One histidine stood out on the target, an SMI1/KNR4 family protein from Streptomyces: it met both a phenylalanine and, through its backbone, an arginine of the starting nanobody. Nearby ran a helix rich in acidic side chains. All structures and binding outcomes described here were computed, not measured.

Target sequence: MMIGDKEGSPSMDALRRLMPPHEGAGEVVDWPRVERAWGLRFPTDFKEFAAVYGAGSMDSHLSLMVPEISAEGRPYGEMEEETLLAQDEWDDDAVAKPEGVTAGAESLLTWGVSAGADLLCWLAQDENPDLWPVVVRIHSKDEWVLYPCGMAEFLRRLIVDDFDDYPLSLELNSGHASPRFLTHAEQRRIRESGRNPWEGIID

Starting nanobody: EVQLVESGGGLVQAGGSLRLFCAASGFRLKFYAMAWLRQAPGKRREWVALIGKRGRAEYADSVKDRFTISRDNAKNTVSLQMNSLKPEDTAIYFCARIHLHEYDLWGQGTQVTVSS

This is the structural model for those sequences.
Amino acid sequence: MMIGDKEGSPSMDALRRLMPPHEGAGEVVDWPRVERAWGLRFPTDFKEFAAVYGAGSMDSHLSLMVPEISAEGRPYGEMEEETLLAQDEWDDDAVAKPEGVTAGAESLLTWGVSAGADLLCWLAQDENPDLWPVVVRIHSKDEWVLYPCGMAEFLRRLIVDDFDDYPLSLELNSGHASPRFLTHAEQRRIRESGRNPWEGIID
Amino acid sequence: EVQLVESGGGLVQAGGSLRLFCAASGFRLKFYAMAWLRQAPGKRREWVALIGKRGRAEYADSVKDRFTISRDNAKNTVSLQMNSLKPEDTAIYFCARIHLHEYDLWGQGTQVTVSS
Repeated sequence: MMIGDKEGSPSMDALRRLMPPHEGAGEVVDWPRVERAWGLRFPTDFKEFAAVYGAGSMDSHLSLMVPEISAEGRPYGEMEEETLLAQDEWDDDAVAKPEGVTAGAESLLTWGVSAGADLLCWLAQDENPDLWPVVVRIHSKDEWVLYPCGMAEFLRRLIVDDFDDYPLSLELNSGHASPRFLTHAEQRRIRESGRNPWEGIID
Repeated sequence: EVQLVESGGGLVQAGGSLRLFCAASGFRLKFYAMAWLRQAPGKRREWVALIGKRGRAEYADSVKDRFTISRDNAKNTVSLQMNSLKPEDTAIYFCARIHLHEYDLWGQGTQVTVSS
């Protein structure tokens, strides 16, 4: 049906303008199989992000993940590992939690890791994953901060500096206001050619 | 200051064992995957073992079942137990931190020499 081509959310549309995907970006993910293995549904904006960008990095400062499955059909890979780390950190009494949040550690699902070792997660409590807020473990502060927005909107706000307090330990270093996104595969291809994937990004 | 320092290298006879240590300072080890790599004379540096943040270990085929990588987050150390050593294991062994799919911090290396 060509009528009502609603392929992107407003936040994803803005993100594509701010951070254009390179040729060859994006991943085809078998979401029904992944969701069965992980035992949950993923947010719509995240599925669109995976399709448009895939697993990769913004400016070598923020790594973004796509869920994986082991050969045995279980949750696997970087996203699984970072989620388990986030859950351990949620249970650490030394790390302050957001005010008014009563969620258990099992509600955390990690989608990103920053250069400053921040953990970018959803608080995955609602049965509707499109309602999951972002929650970040800010490494430099040893605290969790909740952001009442989805992942695509969080990334948009990050790029345009739309937070009262910057939500990561290290700021993105985009000398021209448009961060470079590279899939992990494109990063490898560029390095194998003998070049620095982040050439032109200051330090 | 942020650094990695290897120790425990030395001379050992074939069939023997050594344990290497990597001490991390200036950062909390538990937030990073870690690796051991080695470089023999005239050869390229090759990875030997990797340990994830949650303790999952992976090994190069040439050392599997002889080497064991482990981490102690409380002591901020990574170690490599090397058993059944062979002359071809002779190399400088490096500890490296993995972050954002990159080796972003390296130690100075420690020499391991296996005599026949």

Residues are numbered sequentially along each chain, not by an antibody scheme. Each round made substitutions in the best nanobody so far, called the parent.

Round 1 made p.Gly52Lys in CDR2, where the glycine had only grazed the target's Glu81. Put simply, the substitution was predicted to make the binder stick more tightly, and it was kept. Lys52 lay against Glu81, probably filling empty space while bringing positive charge toward the acidic helix.

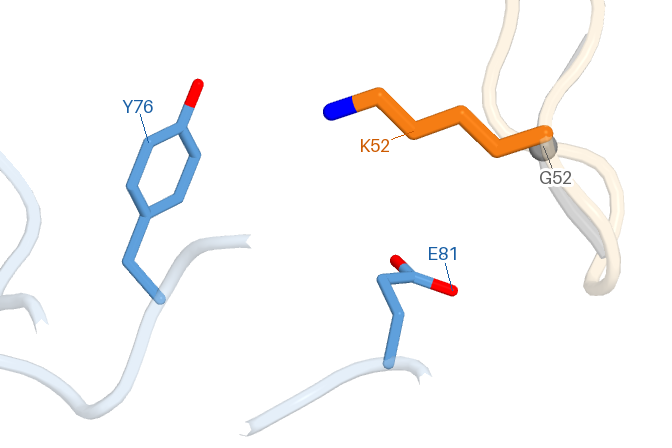
The p.Gly52Lys substitution, with the old residue in gray, the new one in orange and the target's Tyr76 and Glu81 in blue. Here and below, any dashes link polar atoms that lie close in one sampled model; only those that persist from model to model count as bonds in the text.

Round 2 tried p.Phe31Pro/p.His99Leu. Phe31 in CDR1 had rested on the target's Glu89, Arg137 and His139, while His99 in CDR3 had hydrogen-bonded to the target backbone at Ser114 and Ala115. With this pair, predicted binding weakened sharply. Pro31 touched only the target's Ala117 and His139, and Leu99 stayed against Ala115 without the hydrogen bonds. Either loss could have been responsible.

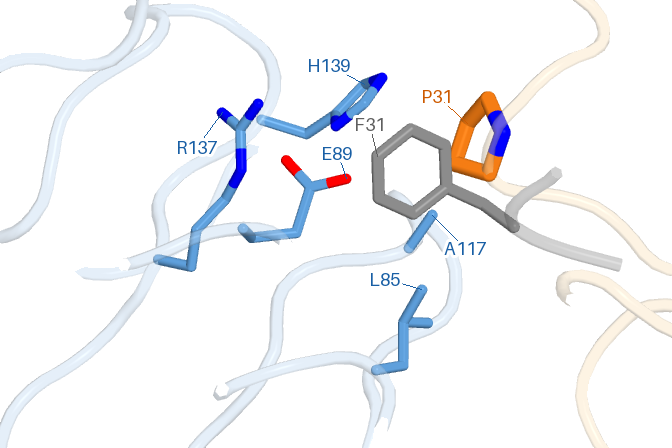
The p.Phe31Pro substitution beside the target's Glu89, Ala117, Arg137 and His139.

Round 3 introduced p.Glu102Asp in CDR3. The glutamate had leaned on the target's Arg191, forming a salt bridge, and hydrogen-bonded to its Trp198. The substitution probably made little difference to modelled binding, so the parent stayed. Asp102 retained only the salt bridge, suggesting that the other contacts added little.

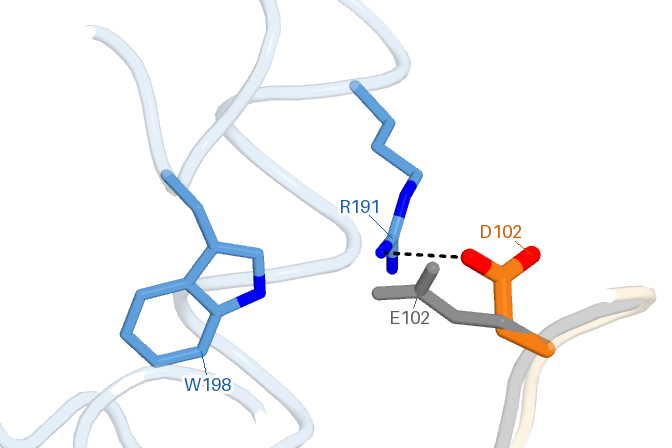
The p.Glu102Asp substitution near the target's Arg191 and Trp198.

Round 4 tested p.Phe31Leu, replacing the ring that lay on the target's Glu89, Arg137 and His139. Given this change, binding was expected to diminish. Leu31 reached the target's Ala117 and His139 but not Glu89 or Arg137, and the binder's Lys53 stopped packing against target Glu82. Hydrophobic character alone apparently could not replace a broad, flat ring.

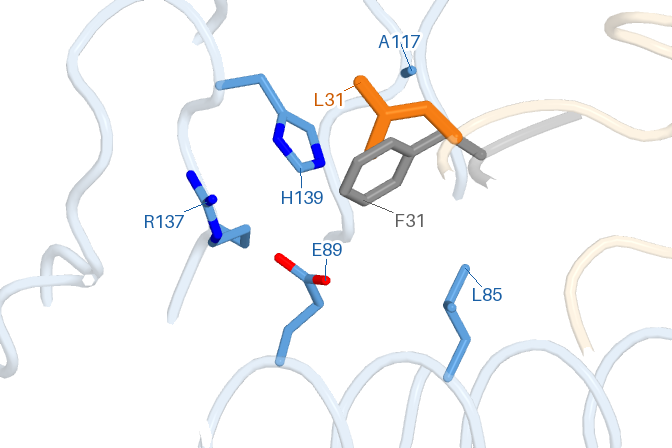
The p.Phe31Leu substitution among the target's Glu89, Ala117, Arg137 and His139.

Round 5 made p.Arg54Met in CDR2, where arginine had touched the target's Leu84 and paired with its Asp88. Against the parent, this variant won on predicted affinity and replaced it. Met54 settled on the target's Glu81, Leu84 and Leu85, with a backbone hydrogen bond to Glu81, while the binder's Lys30 gained contact with Leu85 and a salt bridge to Asp88. A flexible nonpolar chain likely suited the two leucines, especially with Asp88 still paired.

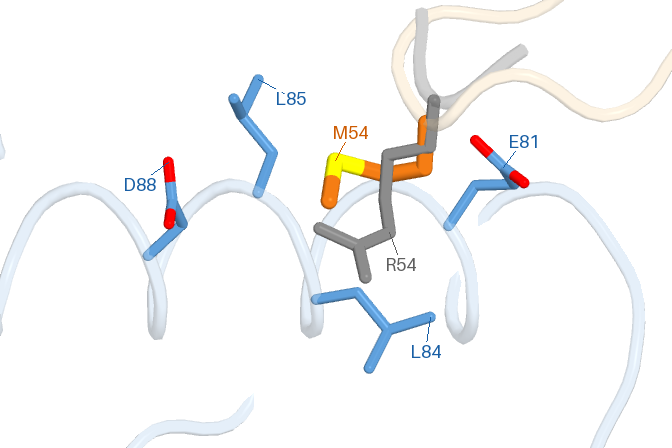
The p.Arg54Met substitution with the target's Glu81, Leu84, Leu85 and Asp88.

Round 6 tried p.Glu102Ile, removing the charge that paired with the target's Arg191. This left an about equally good binder in the predictions, and the parent was retained. Ile102 merely brushed Arg191, so even the salt bridge appeared dispensable, perhaps because exposed charges are nearly as well satisfied by water.

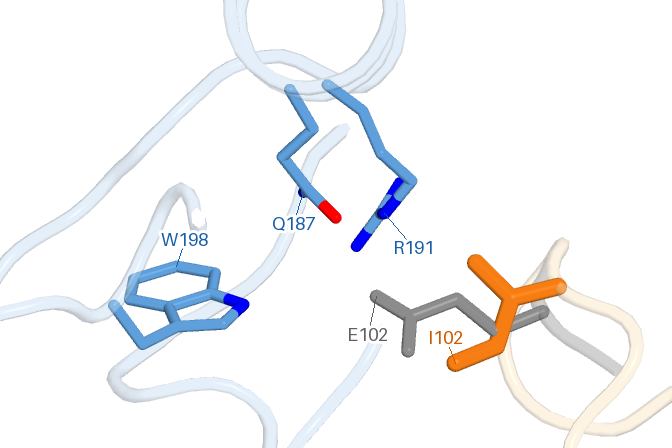
The p.Glu102Ile substitution near the target's Gln187, Arg191 and Trp198.

Round 7 combined p.Arg28His/p.Leu100Phe. Arg28 in CDR1 had paired with the target's Asp142 and hydrogen-bonded to its His139 backbone, close to the like-charged Arg137. Leu100 in CDR3 had nestled against target His61, Val113, Ser114 and Ala115. In short, the binder was predicted to stick far less tightly. His28 hardly reached His139, and Phe100 spread across target residues Ser60 to Ser63, leaving Val113. The binder's Lys30, His99 and His101 each lost a contact. The missing salt bridge, displacement by the larger ring, or both may have been the cause.

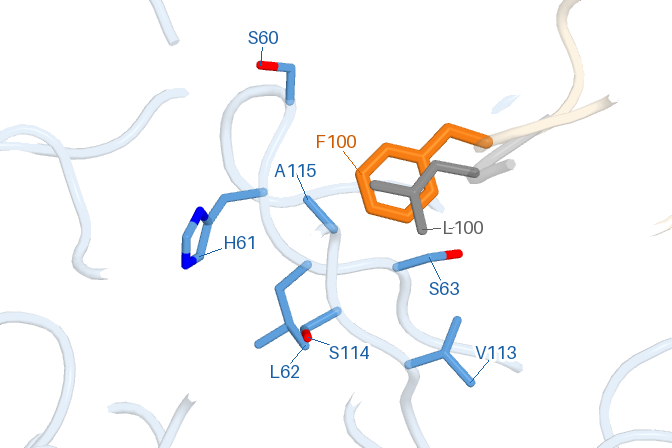
The p.Leu100Phe substitution beside the target's Ser60 to Ser63 and Val113 to Ala115.

Round 8 introduced p.Lys30Trp in CDR1, where lysine had lain on the target's Leu85 and bridged to its Asp88 and Glu89. With tryptophan, computed binding weakened greatly. The variant could not be placed reliably on the target, so its contacts were unknown. Trading two salt bridges for a bulky, neutral ring was a plausible cause.

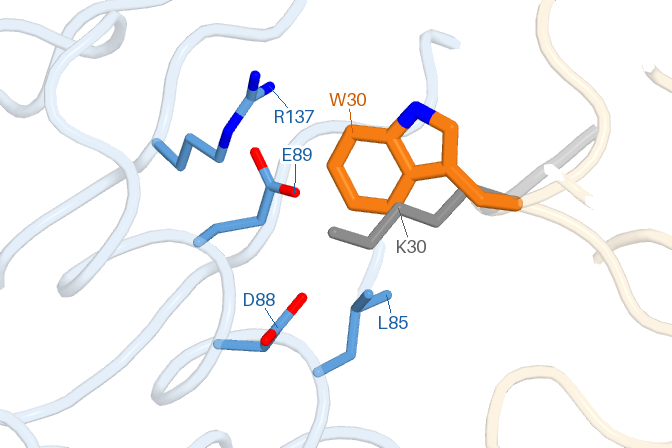
The p.Lys30Trp variant laid onto the parent's pose, with the target's Leu85, Asp88, Glu89 and Arg137.

Round 9 made p.Ala33Arg/p.Ile98Glu at CDR1 and CDR3 positions that had lacked any consistent target contact. The pair probably improved binding, according to the model, and both were carried forward. Arg33 formed a salt bridge with target Glu81, which gained packing from the binder's Lys53 and lost its contacts with Met54. Glu98 found no lasting partner on the target. The new charge pair offered the simplest explanation, but neither substitution was tested alone.

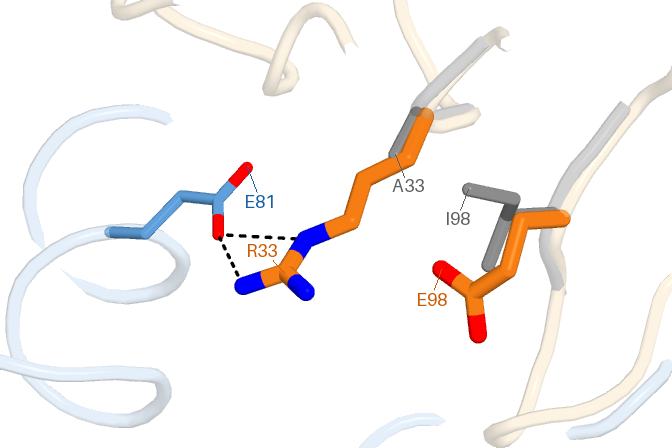
The p.Ala33Arg/p.Ile98Glu substitutions with the target's Glu81.

Round 10 tested p.Phe31Tyr/p.His101Asn. Phe31 had covered the target's Glu89, Arg137 and His139, and His101 in CDR3 had both packed and hydrogen-bonded with target Glu78 and His184. The variant lost to the parent on predicted affinity. Tyr31 gained a hydrogen bond to Glu89 but left Arg137, while Asn101 kept both hydrogen bonds but no longer lay against Glu78. The binder's Arg28 also parted from target Asp142. These losses may have outweighed the added bond.

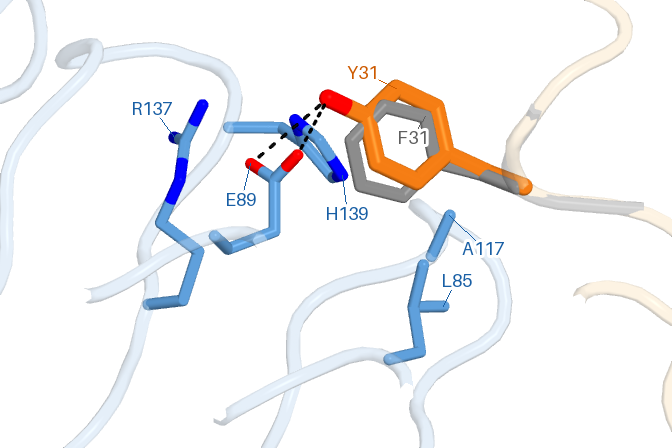
The p.Phe31Tyr substitution beside the target's Glu89, Arg137 and His139.

Round 11 tried p.Tyr32Arg/p.Arg56Leu. Tyr32 in CDR1 had skimmed the target's Ala117, and Arg56 in CDR2 had paired with its Glu80. The changes left a much weaker predicted binder. Arg32 hydrogen-bonded to the target's Ala115 backbone, Leu56 held no stable contact, and the binder's Leu100 came off target Ser114. Losing the Glu80 salt bridge may have mattered, but since the binder's Arg28 and Phe31 gained contacts, the size of the drop was not well explained.

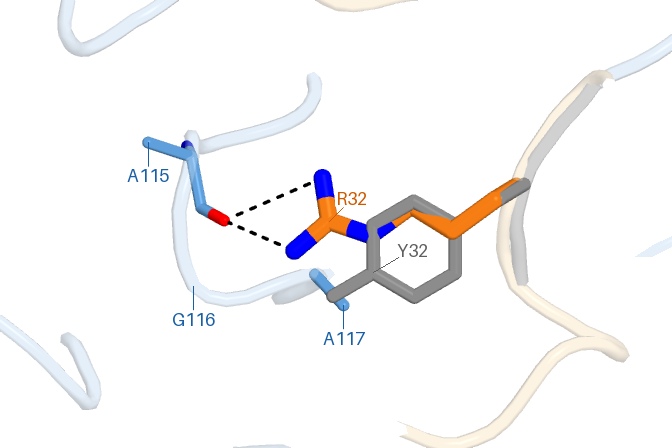
The p.Tyr32Arg substitution near the target's Ala115, Gly116 and Ala117.

Round 12 made p.Phe31Thr, putting a small polar residue where the ring had met the target's Glu89, Arg137 and His139. Simply put, the modelled binder stuck less tightly. Thr31 kept only His139, and the binder's Arg28 switched its salt bridge from target Asp142 to Glu89. Threonine was probably too short to span this patch.

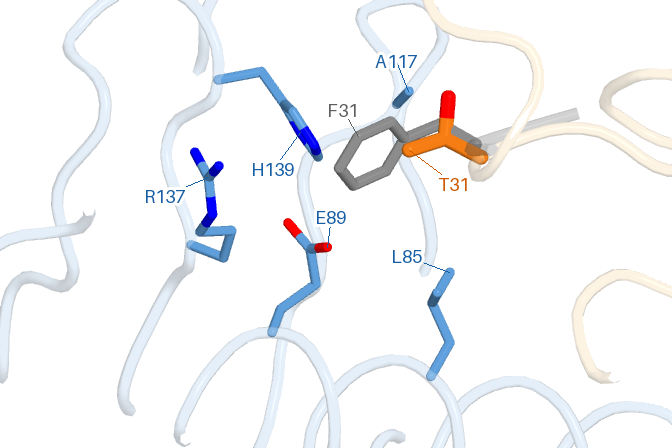
The p.Phe31Thr substitution among the target's Glu89, Arg137 and His139.

Round 13 combined p.His99Tyr/p.Leu100Met. His99 had bonded to the target backbone at Ser114 and Ala115 and touched Ala117, while Leu100 had rested on target His61, Ser114 and Ala115. Given both changes, the model expected diminished binding. Tyr99 lay along target Val113 to Ala115 but kept only the Ser114 hydrogen bond. Met100 traded His61 and Ser114 for target Ser60, Leu62 and Ser63. Despite contacts gained elsewhere, the original pair seemed to fit this surface better.

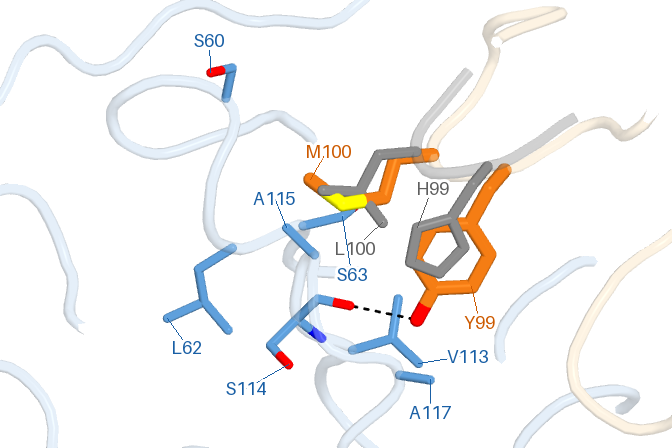
The p.His99Tyr/p.Leu100Met substitutions with the target's Ser60, Leu62, Ser63 and Val113 to Ala115.

Round 14 introduced p.Lys52Pro/p.Lys53Arg in CDR2. Both lysines had touched the target's Glu81, and Lys53 had also paired with its Glu82. Compared with the parent, the variant lost on computed affinity. Pro52 still touched Glu81, whereas Arg53 left it, keeping Glu82 and reaching target Leu85 and Val113. The binder's Arg56 lost its bridge to target Glu80. Reduced positive charge or a reshaped loop could have accounted for the decline.

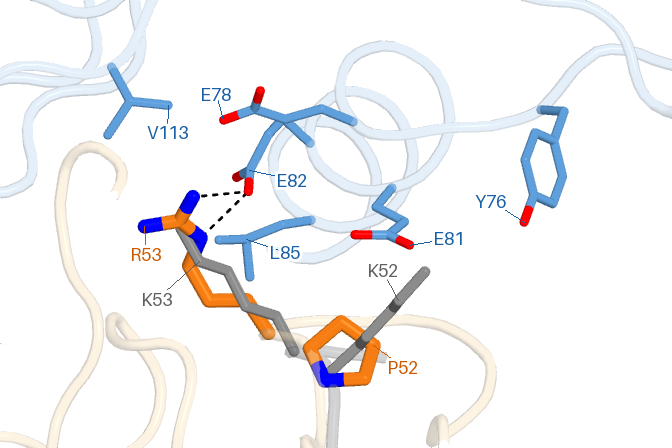
The p.Lys52Pro/p.Lys53Arg substitutions beside the target's Glu81, Glu82, Leu85 and Val113.

Round 15 tested p.Lys30Ile/p.Arg56Gln. Lys30 had touched the target's Leu85 and bridged to its Asp88 and Glu89, and Arg56 had bridged to its Glu80. This left the nanobody a weaker binder in the predictions. Ile30 preserved only the Leu85 contact, and Gln56 made no persistent one. The likely cost was the loss of charge pairing along the helix, though each position's share was unknown.

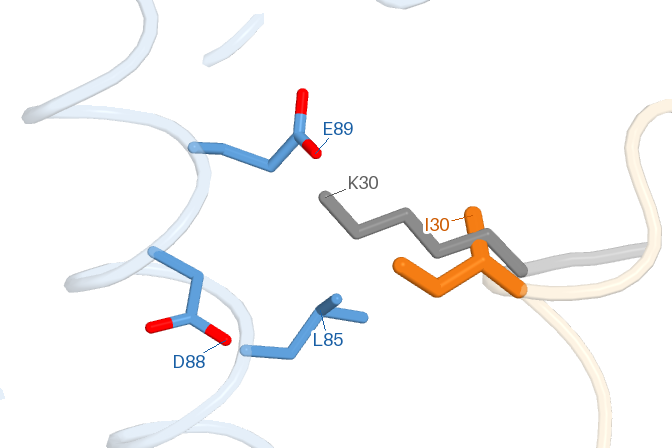
The p.Lys30Ile substitution near the target's Leu85, Asp88 and Glu89.

Round 16 made p.Phe31Lys, replacing the ring set against the target's Glu89, Arg137 and His139. With lysine there, predicted binding fell steeply. Lys31 paired with Glu89 and touched His139 but sat close to the positive Arg137, and the binder's Lys30 slipped off target Leu85. Repulsion probably compounded the loss of the ring.

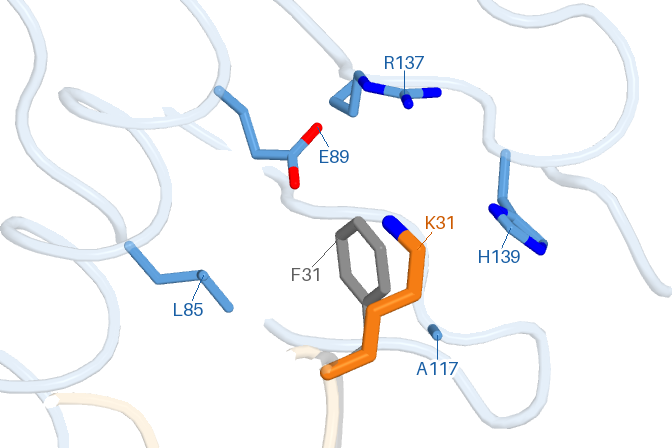
The p.Phe31Lys substitution with the target's Glu89, Arg137 and His139.

The best design was the parent established in round 9, carrying p.Ala33Arg/p.Gly52Lys/p.Arg54Met/p.Ile98Glu. It was predicted to bind far better than the starting nanobody, and its interface was modelled with confidence.

Final nanobody: EVQLVESGGGLVQAGGSLRLFCAASGFRLKFYRMAWLRQAPGKRREWVALIKKMGRAEYADSVKDRFTISRDNAKNTVSLQMNSLKPEDTAIYFCAREHLHEYDLWGQGTQVTVSS

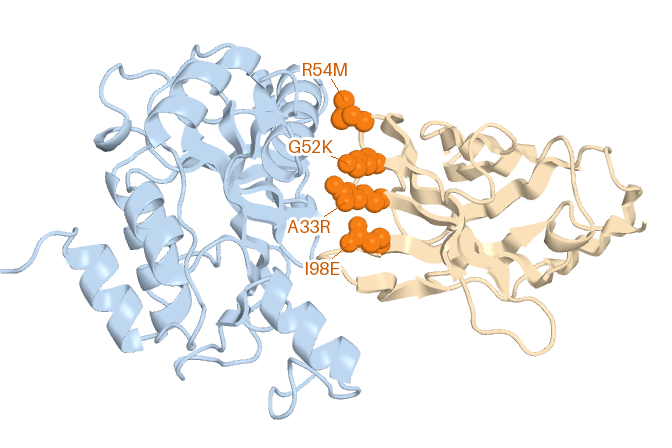
The final complex, with the target in pale blue, the binder in pale orange and the side chains that differ from the start as orange spheres.

For this target, the predictions favored a binder that lined the acidic helix with positive side chains: Lys30 toward the target's Asp88 and Glu89, Arg33 (tested only alongside Glu98) and Lys52 toward its Glu81, Lys53 toward its Glu82 and Arg56 toward its Glu80. Over the helix's two leucines, however, they preferred methionine to arginine at binder position 54. They also favored Phe31, since no replacement reproduced its packing on target Arg137. Evidence from paired substitutions, which was less direct, supported keeping the binder's Arg28 for its salt bridge, His99 and His101 for combined hydrogen bonding and packing, and Leu100 for its compact nonpolar fit. Binder position 102 tolerated both a shorter acid and a hydrophobic residue. The changes to avoid were stripping out the charge pairs along the helix and, most clearly, putting tryptophan at binder position 30 or a positive charge at position 31.